The starting design is a 117-residue nanobody (VHH) with no reliably predicted place on its target, an RNA polymerase sigma-70 region 2 domain-containing protein from a Gemmatimonadota bacterium. All structures and outcomes here come from computational prediction and assessment of the interface, not from measurement.

Target sequence: MARTEGRGMPQHNRALPDRTLLEWVAGGDAAALRELEQRHGTSVYALAYGIVIDPGEADAVVAETFAYVWLSAARFVETANTSVATWLGEITRSRARAVLLSREWAGGWSPLERAADFMTS

Starting binder sequence: QVQLQESGGGLVQPGGSLRLSCAASGSLSFLDSVGWYRQAPGKQREPVAISLGLGRILYAEPVKGRFTISRDNAQNKVYLQMNSLKPEDTAVYYCWLLRAGGDGDSWGQGTQVTVSS

Co-folded model of the target and the binder:
């Protein structure tokens, strides 16, 4: 019942909870994904930039975060007990940390001690 | 508090193989970074192989082509397949976990790998 009634159009998506939008994303609703991007894009960028400290890399992390949301929404809806905002933060940190660690690793055989420094909230 | 427990270490001849395992007490997610570090006597702990969140894998240059990291998130396990072992691979090997949503990293107790005739 709720799944069949939850398919949204752009206007009414503004009133819907994040989790409902994500359920629609899992059902293939690209407009729901765009609404999540509008709600959360700035905070996702700020988190990414705080880690990679490069605008281009931060932009790429934002794009990859929402691409991952598109591909993984159904699994999250089925299994997660966290909020969408928390999940977005986890994806963003995971991708941004991967970018940073890869950049530092490419600079030679260096310890990954700096990864621990990014764990403070 | 995630607990990490390594196993699979031991004594092996040069050119031999070992498979290390690491069991995590909590759930592993594809978003978490996991890996292996090692520490030889009198040296600093150094990274060996890291499986980053979202799937990218990094290897230290001395082990490329010889070691393979893998993970089984459903069983909360991380593995390191070590082939063509050399005496310079002798070290304590530590499992390492960096949660996407957690505070800081976690370390196992270590398992000794000794490559000697």
């Amino acid at each position: 019942m709720a799944r069949t009634e939850g398919r949204g159009m752009p206007q009414h998506n503004r009133a819907l909870p994040d989790r409902t939008l994500l359920e629609w994303v899992a059902g293939g609703d690209a407009a729901a994904l765009r609404e999540l991007e509008q709600r959360h894009g700035t905070s996702v960028y700020a988190l990414a930039y705080g880690i990679v400290i490069d605008p281009g890399e931060a932009d790429a992390v934002v794009a990859e975060t929402f691409a991952y949301v598109w591909l993984s929404a159904a699994r999250f809806v089925e299994t997660a007990n966290t909020s969408v905002a928390t999940w977005l933060g986890e994806i963003t940190r995971s991708r941004a940390r991967a970018v940073l660690l890869s950049r530092e690793w490419a600079g030679g055989w260096s310890p990954l001690e700096r990864a621990a420094d990014f764990m403070t909230s | 508090q995630v607990q990490l427990q390594e196993s699979g270490g031991g004594l092996v001849q040069p050119g031999g193989s070992l498979r290390l395992s690491c069991a995590a007490s909590g759930s592993l997610s594809f978003l978490d970074s996991v890996g292996w570090y090692r520490q030889a006597p009198g040296k600093q702990r150094e990274p060996v192989a890291i499986s980053l969140g979202l799937g990218r894998i990094l290897y230290a240059e001395p082990v490329k082509g010889r070691f393979t990291i893998s993970r089984d998130n459903a069983q909360n396990k991380v593995y390191l397949q070590m082939n063509s072992l050399k005496p310079e691979d002798t070290a304590v090997y530590y499992c390492w976990l960096l949660r996407a949503g957690g505070d800081g990293d976690s370390w196992g107790q270590g398992t000794q790998v000794t490559v000697s005739s």

Residues are numbered sequentially along each chain, without an antibody numbering scheme. CDR1, CDR2 and CDR3 are the binder's three variable loops. Each variant is built from the best design so far, called the working design, and compared with it.

## G101I in CDR3

Problem: How would G101I change the binder's engagement with the target?

Solution: It is predicted to weaken engagement. A flexible glycine gives way to a branched, hydrophobic isoleucine. Neither design can be placed reliably on the target, so no contact explains the decline. The starting design is kept.

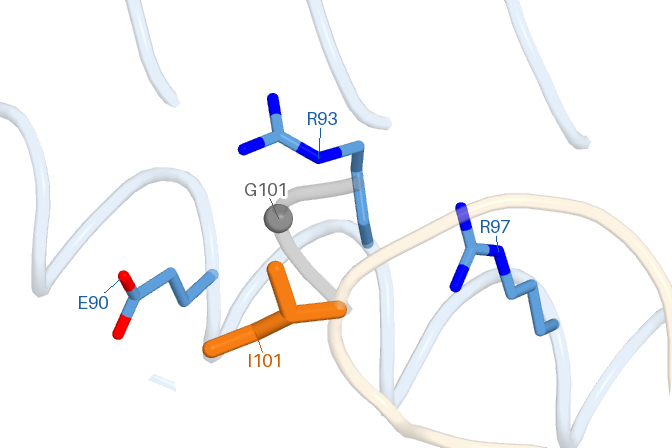
G101I near target E90, R93 and R97, with the old side chain gray, the new one orange and target residues blue. Throughout, dashed lines are the polar contacts of just the one model drawn; the text counts only contacts that most of the models share.

## L31S in CDR1

Problem: Would the L31S variant bind more weakly than the working design, or more strongly?

Solution: More weakly, according to the prediction. Serine trades most of leucine's nonpolar surface for a hydroxyl group. That surface may be useful, but the pose is uncertain both before and after. Binder L31 stays.

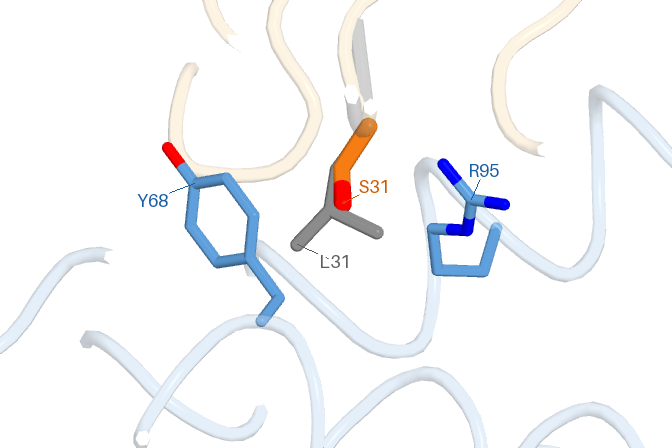
L31S with target Y68 and R95, the old binder overlaid on the new pose.

## L31M in CDR1

Problem: What does L31M do to the interaction with the target?

Solution: It loosens the modelled interaction. Methionine is hydrophobic like leucine, but unbranched and more flexible. Since serine also falls short, leucine's particular shape may matter, though there is no dependable pose to confirm this. The change is dropped.

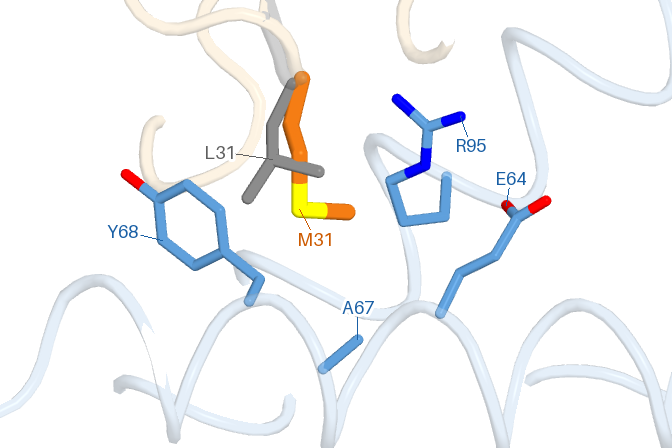
L31M with target E64, A67, Y68 and R95, the old binder overlaid on the new pose.

## L52F/Y59D/L98Y/G101L

Problem: How would L52F/Y59D/L98Y/G101L affect engagement?

Solution: Engagement is expected to weaken. CDR2 gains an aromatic ring at 52 and trades one for an acid at 59, while CDR3 grows bulkier at 98 and 101. The binder's placement remains unresolved, and no single change can be blamed. None is carried forward.

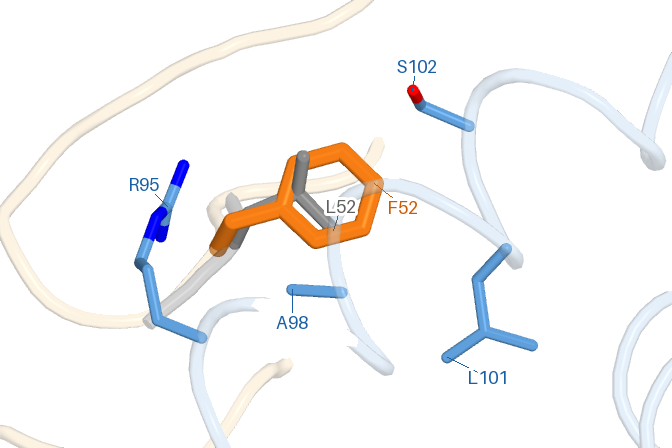
L52F with target R95, A98, L101 and S102, the old binder overlaid on the new pose.

## G53N in CDR2

Problem: Would G53N make binding weaker or stronger?

Solution: Weaker, as modelled. Glycine permits tight turns and close approaches that a side chain can hinder. Without a trustworthy pose for either design, that is only a possible explanation. Binder G53 stays.

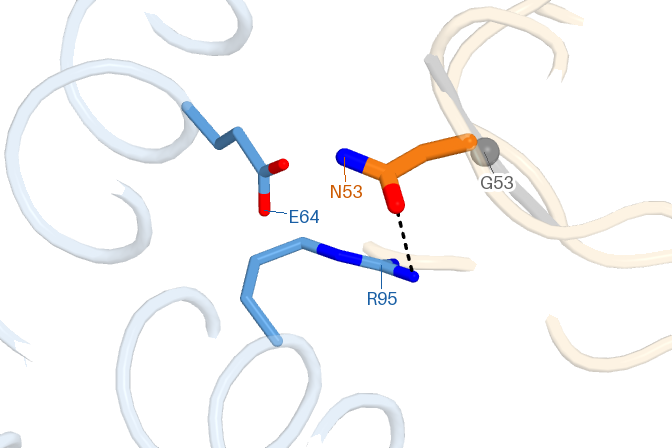
G53N with target E64 and R95, the old binder overlaid on the new pose.

## A100W in CDR3

Problem: What does A100W do to the interaction?

Solution: It is predicted to loosen it. Tryptophan puts a large double ring where alanine has only a methyl group. The binder still has no settled position, so contacts cannot supply a cause. The starting sequence remains the working design.

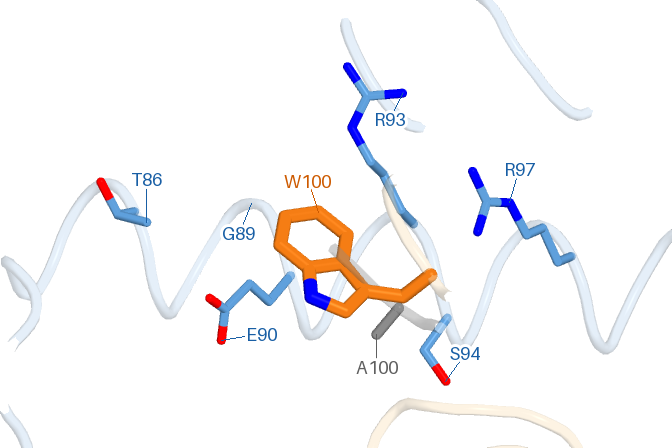
A100W with target T86, G89, E90, R93, S94 and R97.

## G101S in CDR3

Problem: How would G101S change engagement with the target?

Solution: It strengthens predicted engagement. The binder now takes a credible pose, in which its S101 just grazes target E90 and R93. So light a contact hardly explains the gain. Serine may restrain the loop a little while suiting these charged neighbours better than the greasy isoleucine tried earlier. G101S enters the working design.

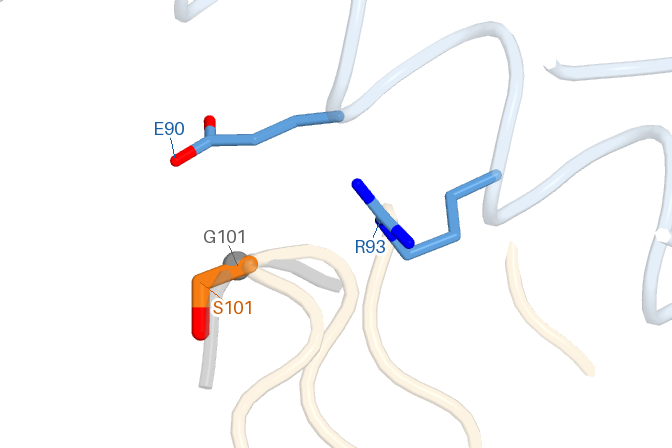
G101S with target E90 and R93.

## L58F in CDR2

Problem: Would the L58F variant bind more weakly or more strongly than the working design?

Solution: Weaker binding is predicted. Binder L58 rests against target W105, whereas with phenylalanine the binder can no longer be placed reliably. An aromatic ring near a tryptophan does not guarantee a gain, and the cause of this loss is unclear. L58 is kept.

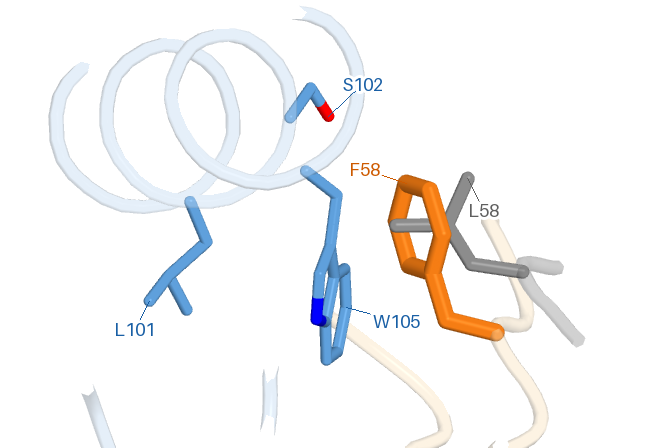
L58F with target L101, S102 and W105.

## S33H in CDR1

Problem: What does S33H do to the interaction with the target?

Solution: It tightens the predicted interaction greatly. Binder S33 has no consistent contact with the target. H33 hydrogen-bonds to the backbone of target S94 and lies against S94, A98 and L101, which occupy successive turns of one helix face. Histidine probably suits this spot because it reaches farther than serine and offers both a flat packing surface and hydrogen-bonding nitrogens.

Elsewhere, the backbone of binder G53 gains a hydrogen bond to target R95, and binder W96 meets target L101, while binder F30 loses contact with target Y68. S33H joins G101S in the working design.

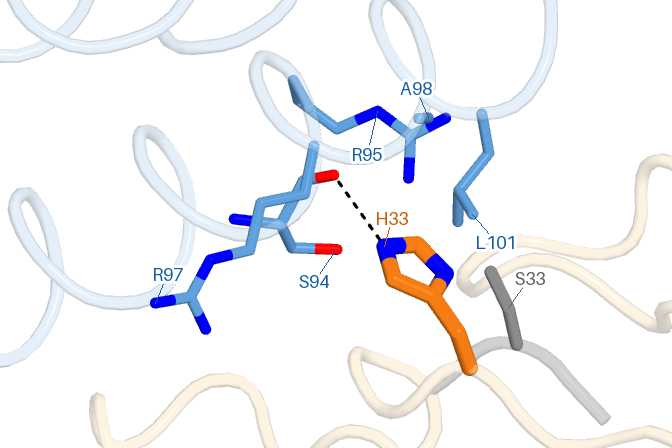
S33H with target S94, R95, R97, A98 and L101.

## A100R in CDR3

Problem: How would A100R alter the binder's engagement?

Solution: It weakens computed engagement sharply. Binder A100 sits against target E90, and its backbone hydrogen-bonds to target R93. With arginine, the pose becomes uncertain. Although arginine could in principle pair with E90, its bulk and its positive charge near target R93 and R97 may outweigh that opportunity. Alanine stays.

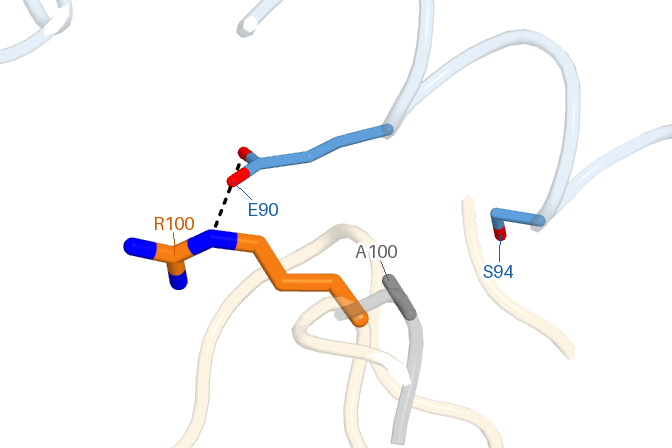
A100R with target E90 and S94.

## L98Y in CDR3

Problem: Would L98Y on its own give weaker or stronger binding?

Solution: Stronger, by the prediction. Binder L98 contacts target R97, while Y98 reaches both R93 and R97. An aromatic ring can lie along arginine's long side chain and flat charged tip, which may explain the advantage.

Target R97 also gains packing from binder H33 and a salt bridge with binder D105, while losing a hydrogen bond to the backbone of binder R99. L98Y is carried forward. It also belongs to the earlier rejected set of four, so a losing group need not rule out each member.

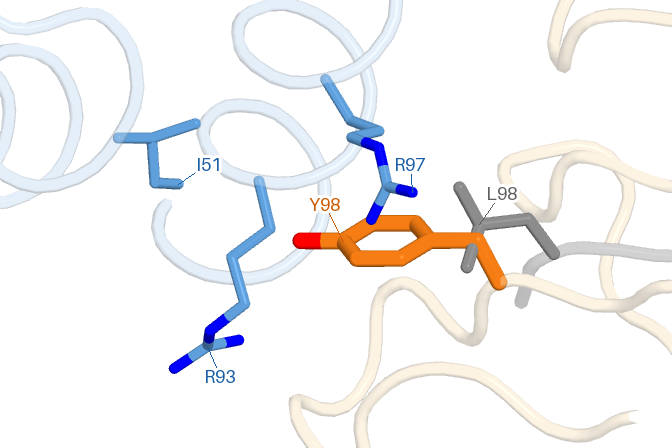
L98Y with target I51, R93 and R97.

## L28I/F30D/I57T/Y59L

Problem: What does L28I/F30D/I57T/Y59L do to the interaction?

Solution: It tightens the modelled interaction. Binder positions 28 and 30 in CDR1 and 57 in CDR2 make no lasting target contact before or after. At CDR2 position 59, tyrosine only brushes target W105, whereas L59 hydrogen-bonds to it through the binder backbone. The changes arrive together, so that bond cannot be given the credit. All four enter the working design.

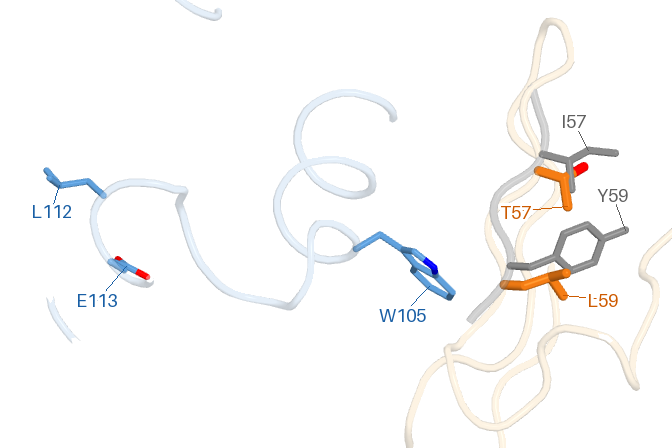
Y59L and I57T with target W105, L112 and E113.

## L59Y in CDR2

Problem: How would the reversal L59Y change engagement?

Solution: It leaves predicted engagement about the same. The backbone hydrogen bond to target W105 gives way to a glancing contact, and binder framework residue P47 gains packing against target W109. These effects may offset each other. The result suggests that Y59L alone does not account for the preceding gain. The working design keeps L59.

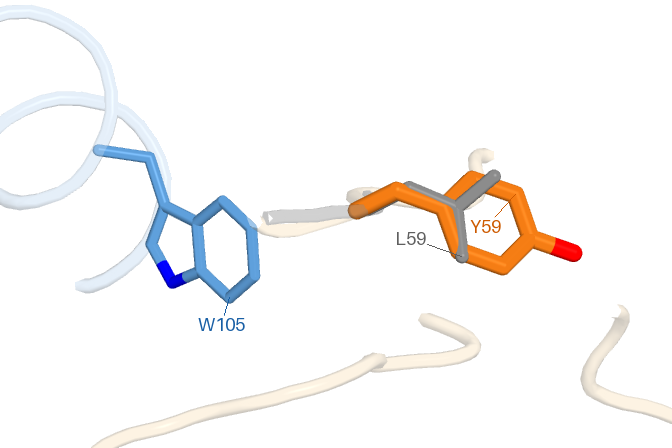
L59Y with target W105, the old binder overlaid on the new pose.

## L58I/W96D/Y98E/A100D

Problem: Would L58I/W96D/Y98E/A100D bind more weakly than the working design, or more strongly?

Solution: Far more weakly, as computed. In CDR2, I58 keeps the contact with target W105 but exchanges L101 for S102. In CDR3, D96 loses tryptophan's packing against target L101, and E98 replaces tyrosine's packing against target R97 with a salt bridge. Binder D100 contacts target R93 and forms a salt bridge with it, giving up alanine's contact with E90 and backbone hydrogen bond to R93.

The pose shifts as well. Binder D30 pairs with target R75, but binder L31 leaves target E90 and binder D105 loses its bridge to target R97. The new charge pairs apparently cannot repay the lost packing, perhaps because charged groups must shed water to meet. No single change is isolated, and the set is dropped.

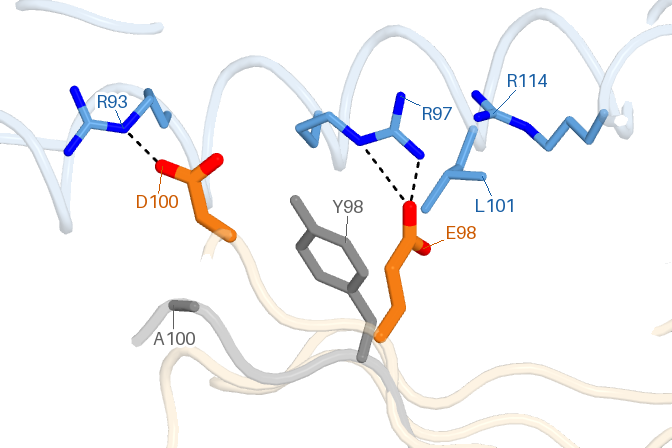
A100D and Y98E with target R93, R97, L101 and R114, the old binder overlaid on the new pose.

## L58F revisited

Problem: What does L58F do to the interaction in the present working design?

Solution: Nothing notable; the predicted interaction holds. Binder L58 lies against target L101 and W105, and F58 against S102 and W105. The earlier penalty is absent, possibly because contacts acquired since then steady the binder. Phenylalanine brings no clear gain in either setting, so L58 stays.

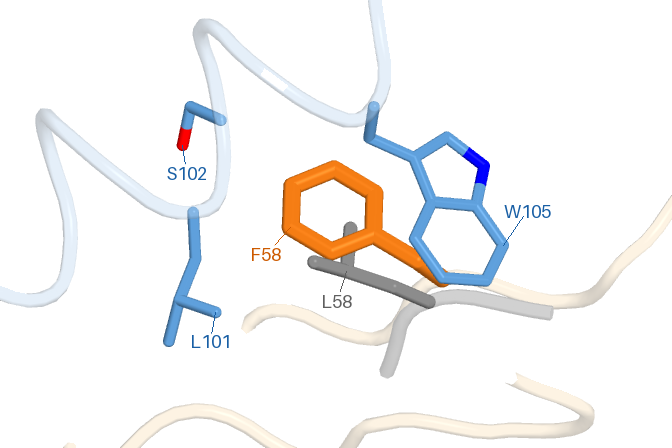
L58F with target L101, S102 and W105.

## L52M/L58E/Y98Q/A100E

Problem: How would L52M/L58E/Y98Q/A100E change engagement with the target?

Solution: It is expected to weaken engagement. Binder M52 keeps its contacts with target A98 and L101 and adds S102, while binder E58 keeps target W105 but loses L101. Binder Q98 only skims target R97 and L101, where tyrosine packs against R97. Binder E100 touches target E90, R93 and S94, forms a salt bridge with R93, and moves its backbone hydrogen bond from R93 to R97. It also brings a negative charge close to that of E90.

The binder shifts, its D30 pairing with target R75 as its H33 and D105 lose their contacts with target R97. Repulsion and thinner packing around R97 may both contribute, but the changes cannot be separated. None is kept.

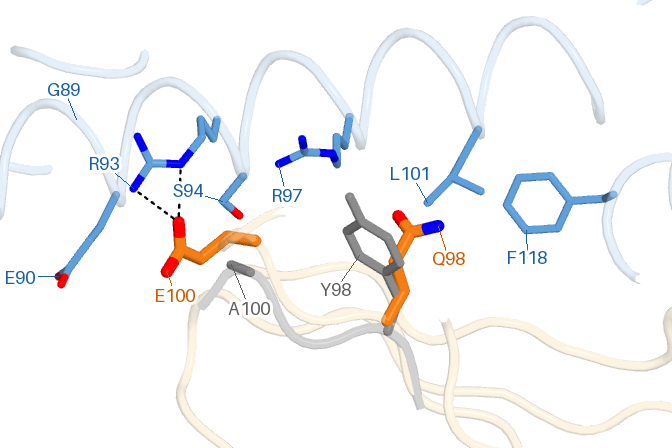
A100E and Y98Q with target G89, E90, R93, S94, R97, L101 and F118, the old binder overlaid on the new pose.

## R56N in CDR2

Problem: Would R56N make binding weaker or stronger?

Solution: Probably neither; predicted binding is roughly equal. Neither arginine nor asparagine at binder position 56 holds a stable contact with the target, which likely explains why removing the charge matters little. R56 remains.

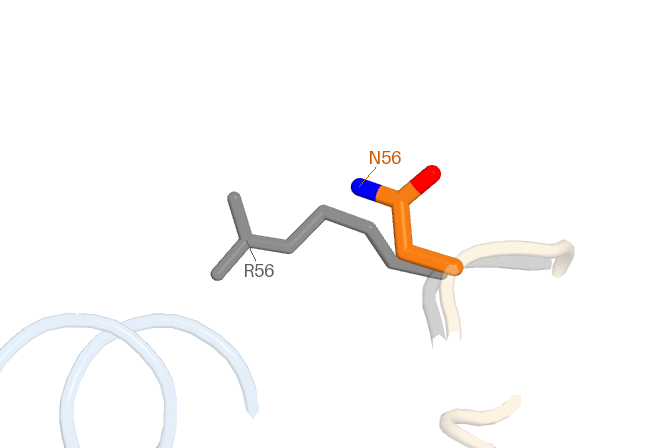
R56N, with no target residue close enough to be drawn.

## What this target wants from a binder

The best design overall carries L28I/F30D/S33H/I57T/Y59L/L98Y/G101S. It has a confidently modelled interface and is predicted to engage the target far better than the starting design.

Final binder sequence: QVQLQESGGGLVQPGGSLRLSCAASGSISDLDHVGWYRQAPGKQREPVAISLGLGRTLLAEPVKGRFTISRDNAQNKVYLQMNSLKPEDTAVYYCWLYRASGDGDSWGQGTQVTVSS

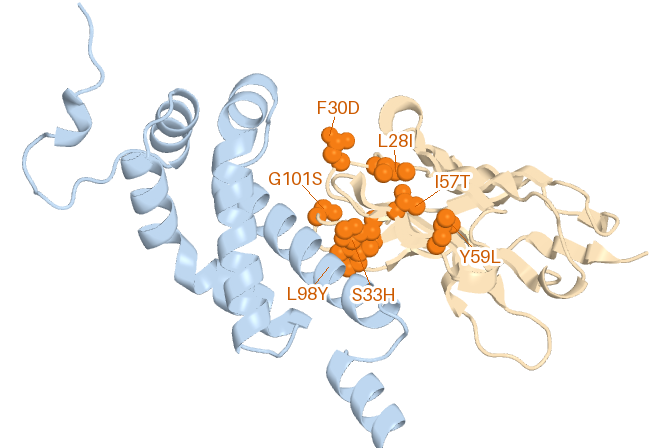
The final complex, with the target pale blue, the binder pale orange and side chains that differ from the start as orange spheres.

The predictions favor a binder that covers the target's helical face from E90 to W105. At its centre, they favor histidine at binder position 33, which both packs and hydrogen-bonds to the backbone of target S94. They also favor tyrosine at binder position 98 against target R97, where binder D105 supplies a salt bridge.

Hydrophobic side chains carry both ends of the modelled interface. Binder L31 and L54 meet target Y68 and the nearby helix. Binder L52, L58 and W96 gather around target L101, and binder P47, I50 and L58 around target W105. Small residues appear to suit the remaining close approaches: glycine at binder position 53 and alanine at 100, whose backbones hydrogen-bond to target R95 and R93 respectively, and serine at 101. Binder position 56 tolerates asparagine, and 59 accepts leucine or tyrosine.

The predictions disfavor tryptophan or arginine at binder position 100. With less structural support, they also disfavor isoleucine at 101, asparagine at 53, and serine or methionine at 31. Although the site is rich in arginine, both variants that trade several packing residues for acidic or polar ones fare worse despite new salt bridges, so the predictions favor keeping the aromatic and hydrophobic contacts intact.